Student: The target is a bacterial polymerase beta nucleotidyltransferase domain-containing protein: MTHLDKEAIKKDVVRCLAGAKEIRRIVVFGSFLTADAPNDIDVAVFQESKAPYLELAMKYRKMLRPVYRKIAVDVIPVRPEPEQTSFLGEIEAGEVVYER

The starting antibody Fv, numbered sequentially along each chain, is: VH: EVKLDETGGGLVQPGRPMKLSCVASGFRFSAYPINWVRQSPEKGLEWVAQIRDNFFNYETYYSDSVKGRFTISRDDSKSSVYLQMNNLRAEDMGIYYCTSPVNLTAYWGQGTLVTVSA VL: DVVMTQTPLSLPVSLGDQASISCRSSQSLVDIRGNTFLHWYLQKPGQSPKLLIYKVSNRASGVPDRFSGSGSGTDFTLKISRVEAEDLGVYFCSQSSYYPITFGGGTKLEIK

Predicted starting complex, target first:
């Protein structure tokens, strides 16, 4: 079994999502950041599309298929609309891996 | 390393204004919200205000006890956040911390003391 | 506002003892997405608070494994398996599941 390279996985996430022009920021959060051998990667995709949430989640999940070969991926589209603090709590503590 | 450095505290008379500053380094300041939290013997730790990053159009949130009197602002080019405190009251006295939300408010500055005395 | 109640207010211990601190919230801290944003901080004398545990049970970077957090809903516990001198100070719980962010009143861990 190949040892998990966290830095390479973060770069793969950014590369895989590069084609989605609506994306303003990508944040990796949750146990991936703190665990030595994480089981999954949580990815928040900050974007300005008007498309429905489920459509965006499916789109980004499809784009992230190459990352799935290495680790399970959970993707959350995030809109600029204000929300309760708890919605963004752990995401706001995450690592920004892309921003334009 | 993440650093947050609060300044601007001191002695102030009731009803007067004061402005606090916080300078941050060691993380992508512009991508994160910043909070002010205060601490007093009477009320313990109290969240005061939050300002969000540019993706959320720098939206601000205030505790009810300071709403209308305090204004949080930020200057991303200086990695700085500010708290303008107007019409200060005795109950506003305490140590004011700015906090970074990286790892859910894991980083706190050393604090700056605000003393409100007639 | 969510009220956070800590017990005990003061916890005298001998070095090497196990310590247990309780935090209770006035309403469930499980948010609409199923997250529970309950955190523990330690404030040593003359210092600002430092994060120990986030989201109930996750240790912050550099925090020894003698610290553990548990609980759900409205009842949460911080345990220290073998108290060391560096663990002395005031422990706070905090919730960020709902605005406003609120804190417990603190528990002072001190040598008896």
């Amino acid at each position: 079994m190949t040892h998990l390279d966290k830095e390479a996985i973060k770069k793969d996430v950014v590369r895989c999502l590069a084609g989605a022009k609506e994306i303003r920021r990508i944040v990796v959060f949750g146990s991936f950041l703190t665990a030595d051998a994480p089981n999954d990667i949580d990815v928040a995709v900050f974007q300005e599309s008007k498309a429905p949430y489920l459509e965006l989640a499916m789109k980004y999940r499809k784009m992230l298929r190459p990352v799935y070969r290495k680790i399970a991926v959970d993707v959350i589209p995030v809109r600029p609309e204000p929300e309760q603090t708890s919605f963004l709590g752990e995401i706001e503590a995450g690592e920004v891996v892309y921003e334009r | 390393e993440v650093k947050l450095d609060e300044t601007g505290g001191g002695l102030v008379q009731p009803g007067r204004p004061m402005k606090l500053s916080c300078v941050a380094s060691g993380f992508r300041f512009s991508a994160y919200p910043i909070n002010w939290v205060r601490q007093s013997p009477e009320k313990g730790l109290e969240w005061v205000a939050q300002i969000r990053d540019n993706f959320f159009n720098y939206e601000t949130y205030y505790s009810d006890s300071v709403k209308g009197r305090f204004t949080i602002s930020r200057d991303d080019s200086k990695s700085s956040v500010y708290l303008q405190m107007n019409n200060l009251r005795a109950e506003d006295m305490g140590i004011y911390y700015c906090t970074s939300p990286v790892n859910l408010t894991a980083y706190w500055g050393q604090g700056t003391l605000v003393t409100v005395s007639a | 506002d969510v009220v956070m109640t800590q017990t005990p207010l003061s916890l005298p211990v001998s070095l090497g003892d196990q310590a247990s601190i309780s935090c209770r919230s006035s309403q469930s801290l499980v948010d609409i997405r199923g997250n529970t944003f309950l955190h523990w901080y330690l404030q040593k004398p003359g210092q600002s608070p430092k994060l120990l545990i986030y989201k109930v049970s996750n240790r912050a970077s550099g925090v020894p494994d003698r610290f553990s957090g548990s609980g759900s809903g409205t009842d949460f516990t911080l345990k220290i398996s073998r108290v060391e001198a560096e663990d002395l100070g005031v422990y706070f719980c905090s919730q960020s599941s709902y605005y406003p962010i609120t804190f417990g009143g603190g528990t002072k861990l001190e040598i008896k």

All structures and binding outcomes here are computer predictions, not measurements.

VH S30 grazes target R25 and E99, while VL I32 has no stable contact. What do VH S30K and VL I32S do to binding?

Tutor: Predicted binding weakens. VH K30 rests against target E99 without forming a salt bridge, and VH F56 loses target V78 and L88. New contacts appear elsewhere, but apparently do not compensate.

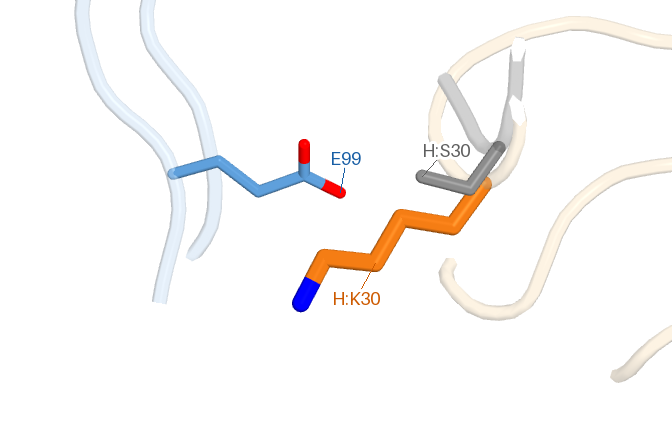
VH S30K near target E99, with the old side chain gray, the new one orange and target residues blue. Dashes in these pictures mark polar contacts in a single prediction; the description keeps to bonds found in a majority of the models.

Student: VH A31 lies against target R25, and VH V102 brushes A93. Do VH A31W and V102L hold the target more firmly?

Tutor: No, less firmly, the prediction says. VH W31 reaches target V96 and E99, while VH L102 makes no lasting contact. VH R28 and Y32 lose their packing on target V96, so the bulky tryptophan may displace its neighbours.

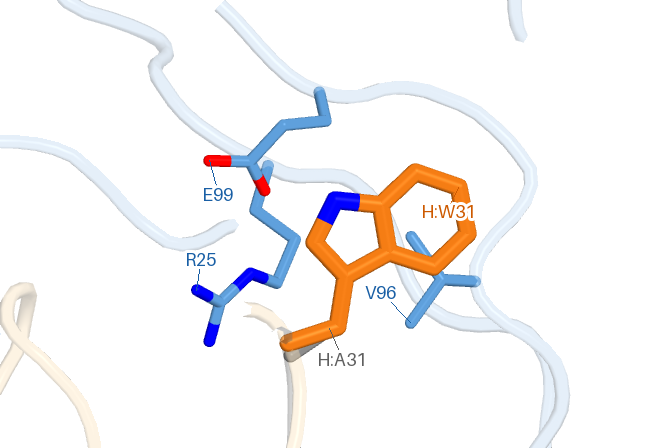
VH A31W with target R25, V96 and E99.

Student: VH N103 shares a backbone hydrogen bond with target A93, and VL K55 forms a salt bridge with E90. Should VH N103R with VL K55S be avoided?

Tutor: Yes, predicted binding drops. VH R103 keeps the backbone bond and adds contact with target E95, but VL S55 hardly reaches E90. Losing that charge pair is the likely cost.

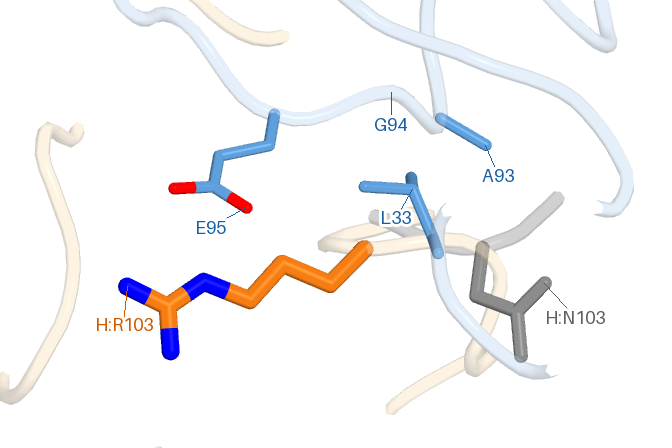
VH N103R with target A93 and E95, the old binder overlaid on the new pose.

Student: VH F56 nestles against target F46, V78, P80 and L88, and VL framework residue Y54 skims T34. How do VH F56W and VL Y54T affect the bound state?

Tutor: The modelled complex is destabilised. VH W56 trades target L88 for R79, and VL T54 loses touch. The larger ring may fit this hydrophobic patch less well.

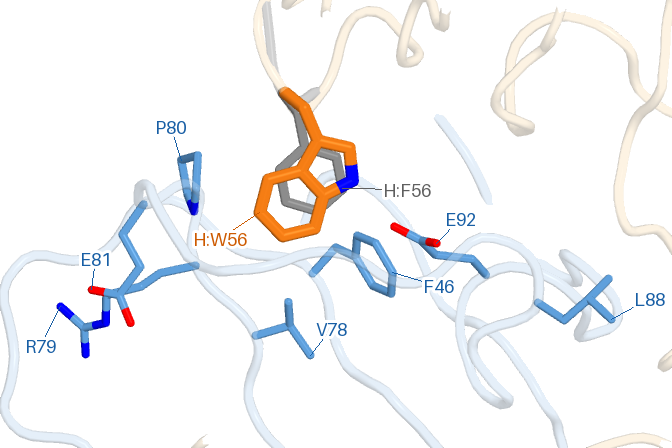
VH F56W among target F46, V78, R79, P80 and L88.

Student: VH R28 leans on target V96, and VH N54 just reaches R24 and R25. Is the design with VH R28F and N54S worse than the parent?

Tutor: Yes, it is predicted to be worse. VH F28 still meets target V96, VH S54 only grazes R24, and VL R33 loses F87. These small shifts offer no clear explanation.

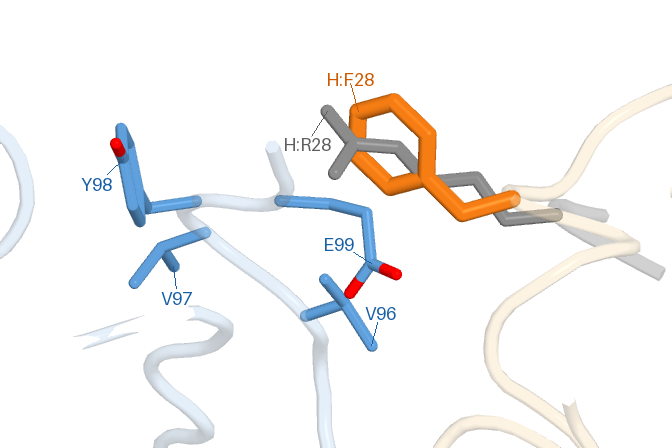
VH R28F beside target V96 and E99.

Student: VH F55 lies across target R24, F46, Q47, V78, R79 and P80, beside VH F56 on its patch. VL F37 covers target S86, G89 and E90, and VL S97 brushes S86. What is the impact of VH F55H and F56Y with VL F37N and S97T?

Tutor: Predicted binding falls sharply, and no reliable pose emerges. Making three contacting phenylalanines more polar probably weakens hydrophobic packing, though no single substitution can be blamed.

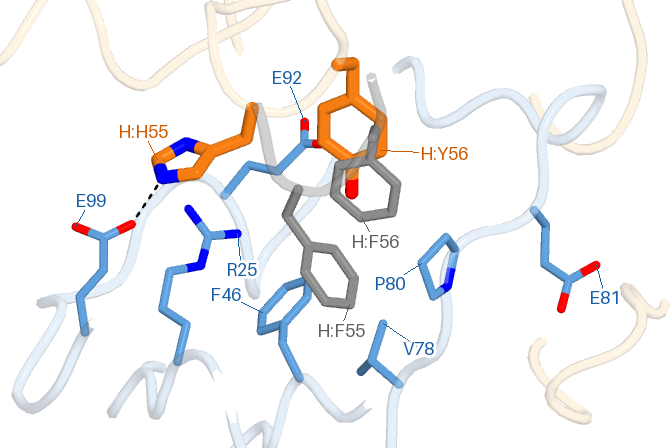
VH F55H and F56Y with target F46, V78 and P80.

Student: In CDR-H3, VH V102 skims target A93, VH N103 bonds to its backbone and VH L104 rests on it. VL R33 pairs with target E83 and touches F87. Do VH V102I, N103L and L104D with VL R33Y give a firmer hold?

Tutor: No, the predicted hold is far weaker, and the binder's placement is uncertain. Removing a positive charge and adding a negative one plausibly suits this glutamate-rich surface poorly.

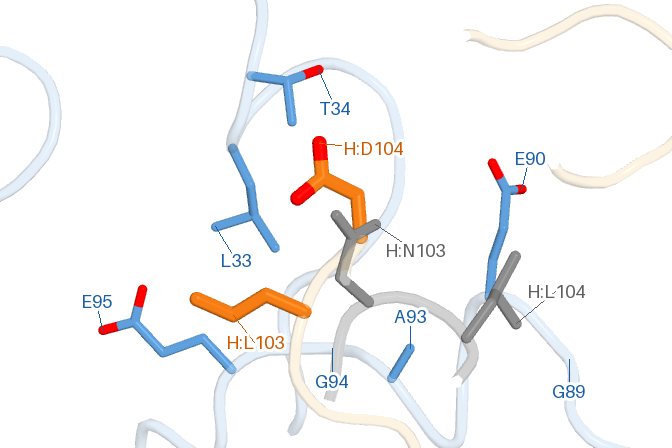
VH N103L and L104D near target E90, A93 and E95.

Student: VH Y32 contacts target E92 and V96 and bonds to the backbone of G94 and V96. VH R28 touches target V96, VH N54 grazes R24 and R25, and VL I32 sits free. Should VH R28K, Y32R and N54D with VL I32S be avoided?

Tutor: No, they boost predicted binding, and this design becomes the parent. VH R32 hydrogen-bonds to the backbone of target E92 and G94, VH D54 forms a salt bridge with R24, and VH K28 meets E99. VL S32 stays free. Better charge matching probably helps, but the credit belongs to the set.

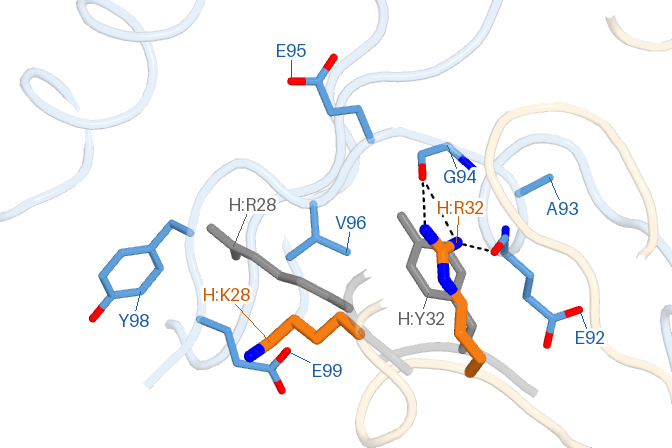
VH Y32R and R28K with target E92, G94, V96 and E99.

Student: VH F55 still spans target R24, F46 and their neighbours, while VL D31 now only brushes Q84. What do VH F55L and VL D31E do to the bound state?

Tutor: It is greatly destabilised in the model, with no trustworthy pose. Leucine is hydrophobic too, so the site may need a broad, flat ring, although VL E31 could also contribute.

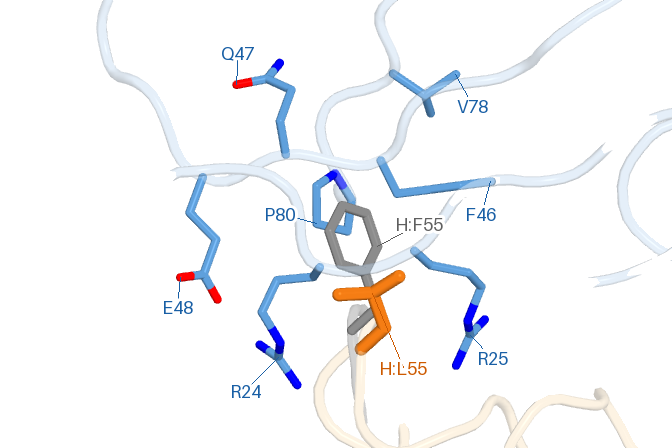
VH F55L with target R24, F46, Q47, V78 and P80.

Student: VH P33 sits against target E92, and VL S97 grazes T85. Is the design with VH P33T and VL S97T a worse binder?

Tutor: No, it is predicted to be better, and it becomes the parent. VH T33 hydrogen-bonds to target E92, which proline cannot do, while VL T97 merely skims S86. The pose shifts: VH Q50 bonds to target Q84, and VH R52 to the E83 backbone, as some packing on F87 and L88 is lost. The new polar network may explain the gain.

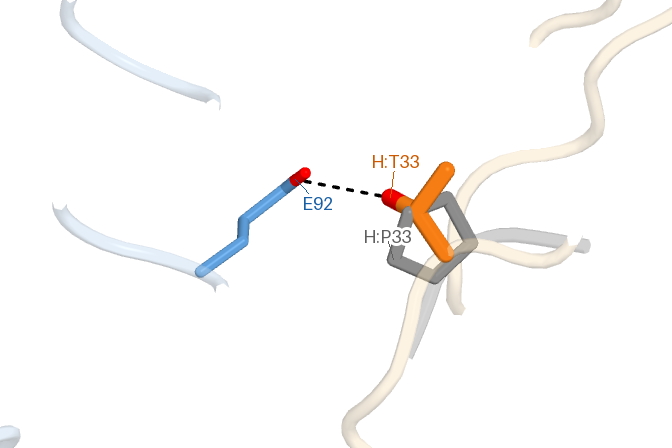
VH P33T beside target E92.

Student: VH T33 has that bond to target E92, and VH L104 touches L33 and bonds to the A93 backbone. VL D31 bonds to target S86, and VL F37 covers S86 and E90. What is the impact of VH T33V and L104G with VL D31N and F37L?

Tutor: Predicted binding is about the same, so the parent stays. VH V33 only rests on target E92, VH G104 keeps the backbone bond, and VL L37 retains E90. VL N31 bonds to target E90, and VL R33 gains salt bridges with D42 and D74. These gains may offset the lost bonds, including those to target E83 and Q84.

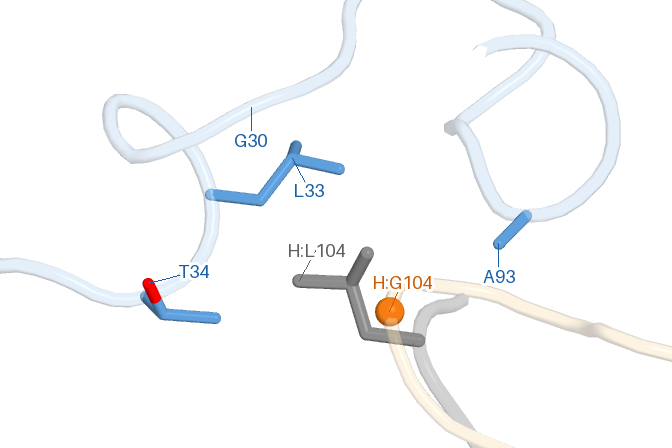
VH L104G with target L33 and A93.

Student: VH F56 contacts target F46, V78, P80 and L88, and VL K55 pairs with E90. Do VH F56K and VL K55R bind the target more firmly?

Tutor: No, far less firmly by prediction, and the model cannot settle on a pose. Arginine preserves the charge at VL 55, so I suspect the lysine, which replaces a ring on a hydrophobic patch.

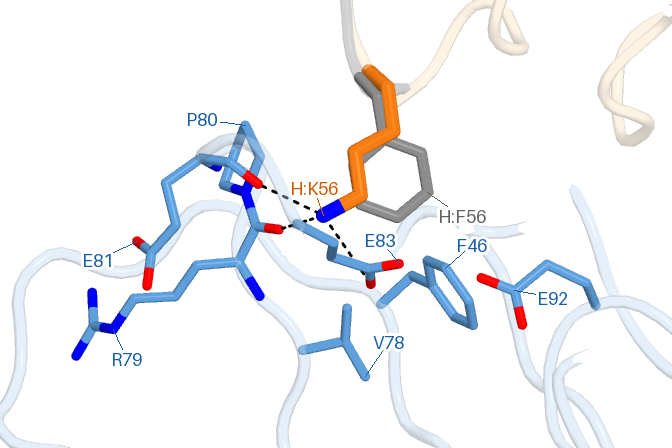
VH F56K near target F46, V78 and P80.

Student: VH D54 forms a salt bridge with target R24, and VH P101 lies against A93. Should VH D54N with P101Y be avoided?

Tutor: Yes, expected binding drops. VH N54 keeps only a hydrogen bond to target R24, and VH Y101 contacts L88. VH K28 gains a salt bridge with target E99, but the VH Q50 bond to Q84 and the VH R52 bond to E83 vanish. Both the lost charge and the added bulk could matter.

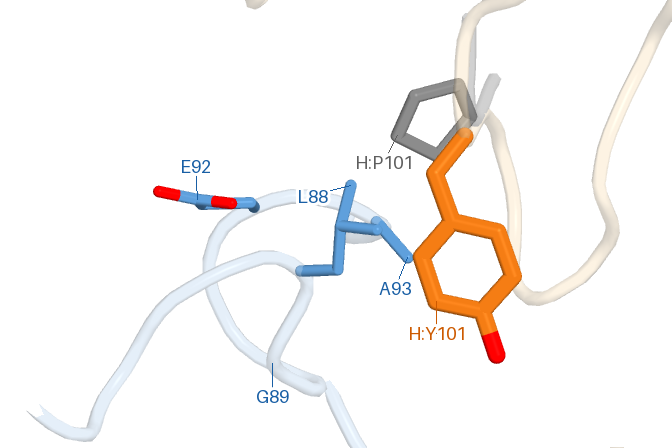
VH P101Y with target L88 and A93.

Student: VH F55 covers target R24, F46, Q47 and V78 through P80, and VL Y54 grazes T34. How would you characterise the effect of VH F55N and VL Y54H on the complex?

Tutor: It is strongly destabilised in the prediction, leaving no dependable pose. A small, polar asparagine probably cannot cover that surface, consistent with the other designs that replace VH F55.

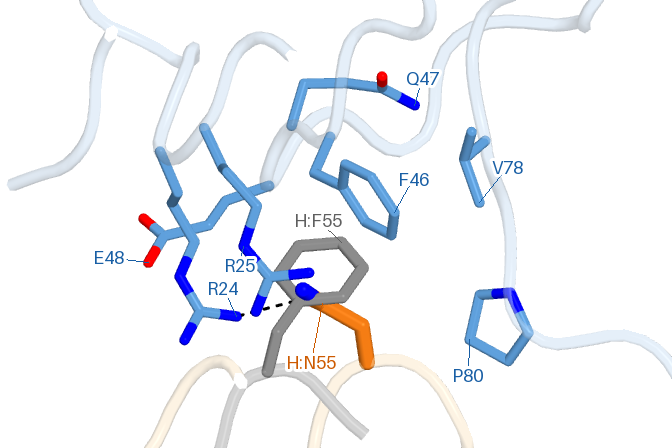
VH F55N with target R24, F46, Q47, V78 and P80.

Student: VH K28 lightly touches target V96 and E99, and VH Q50 bonds to Q84. Is the design with VH K28R and Q50S worse than the parent?

Tutor: Yes, it is predicted to be much worse. VH R28 meets target V96 and forms a salt bridge with E99, but VH S50 loses Q84. VH R52, F56 and Y61 also lose contacts, suggesting that glutamine supports this part of the interface.

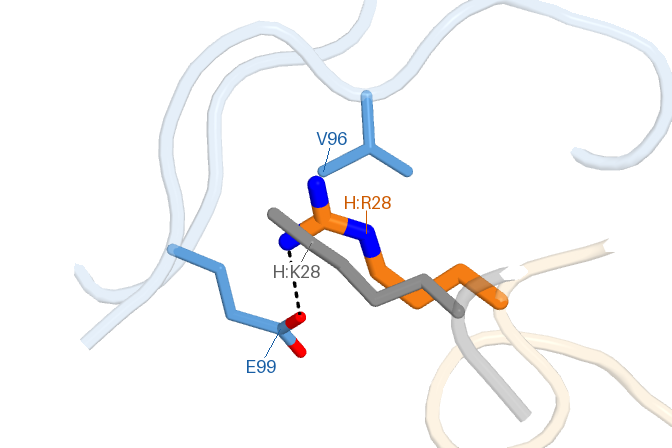
VH K28R with target V96 and E99.

Student: Which design comes out best overall?

Tutor: The one carrying VH R28K, Y32R, P33T and N54D with VL I32S and S97T. It is predicted to bind better than the start, with moderate confidence in its interface: VH: EVKLDETGGGLVQPGRPMKLSCVASGFKFSARTINWVRQSPEKGLEWVAQIRDDFFNYETYYSDSVKGRFTISRDDSKSSVYLQMNNLRAEDMGIYYCTSPVNLTAYWGQGTLVTVSA VL: DVVMTQTPLSLPVSLGDQASISCRSSQSLVDSRGNTFLHWYLQKPGQSPKLLIYKVSNRASGVPDRFSGSGSGTDFTLKISRVEAEDLGVYFCSQSTYYPITFGGGTKLEIK

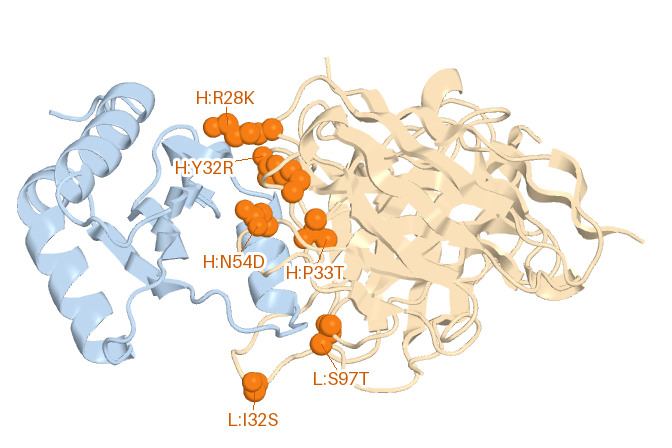
The final complex, with the target pale blue, the binder pale orange and side chains that differ from the start as orange spheres.

Student: What does this target want from a binder?

Tutor: The predictions favour phenylalanines at VH 55 and 56, over the patch around target F46, V78 and P80. They favour matched charges nearby: VH D53 and D54 against target R25 and R24, VH R52 against E92, and VL K55 against E90. Hydrogen bonds complete the interface, from VH R32 to the target E92 and G94 backbone, VH Q50 to Q84, and the CDR-H3 backbone to A93. Threonine suits VH 33, though valine there and smaller residues at VH 104 and VL 37 are tolerated in one combination.

They disfavour replacing either CDR-H2 phenylalanine, shortening VH Q50, removing those salt bridges, or adding large rings at VH 31 or 101. Every design changes several residues together, so each single-position preference remains an inference.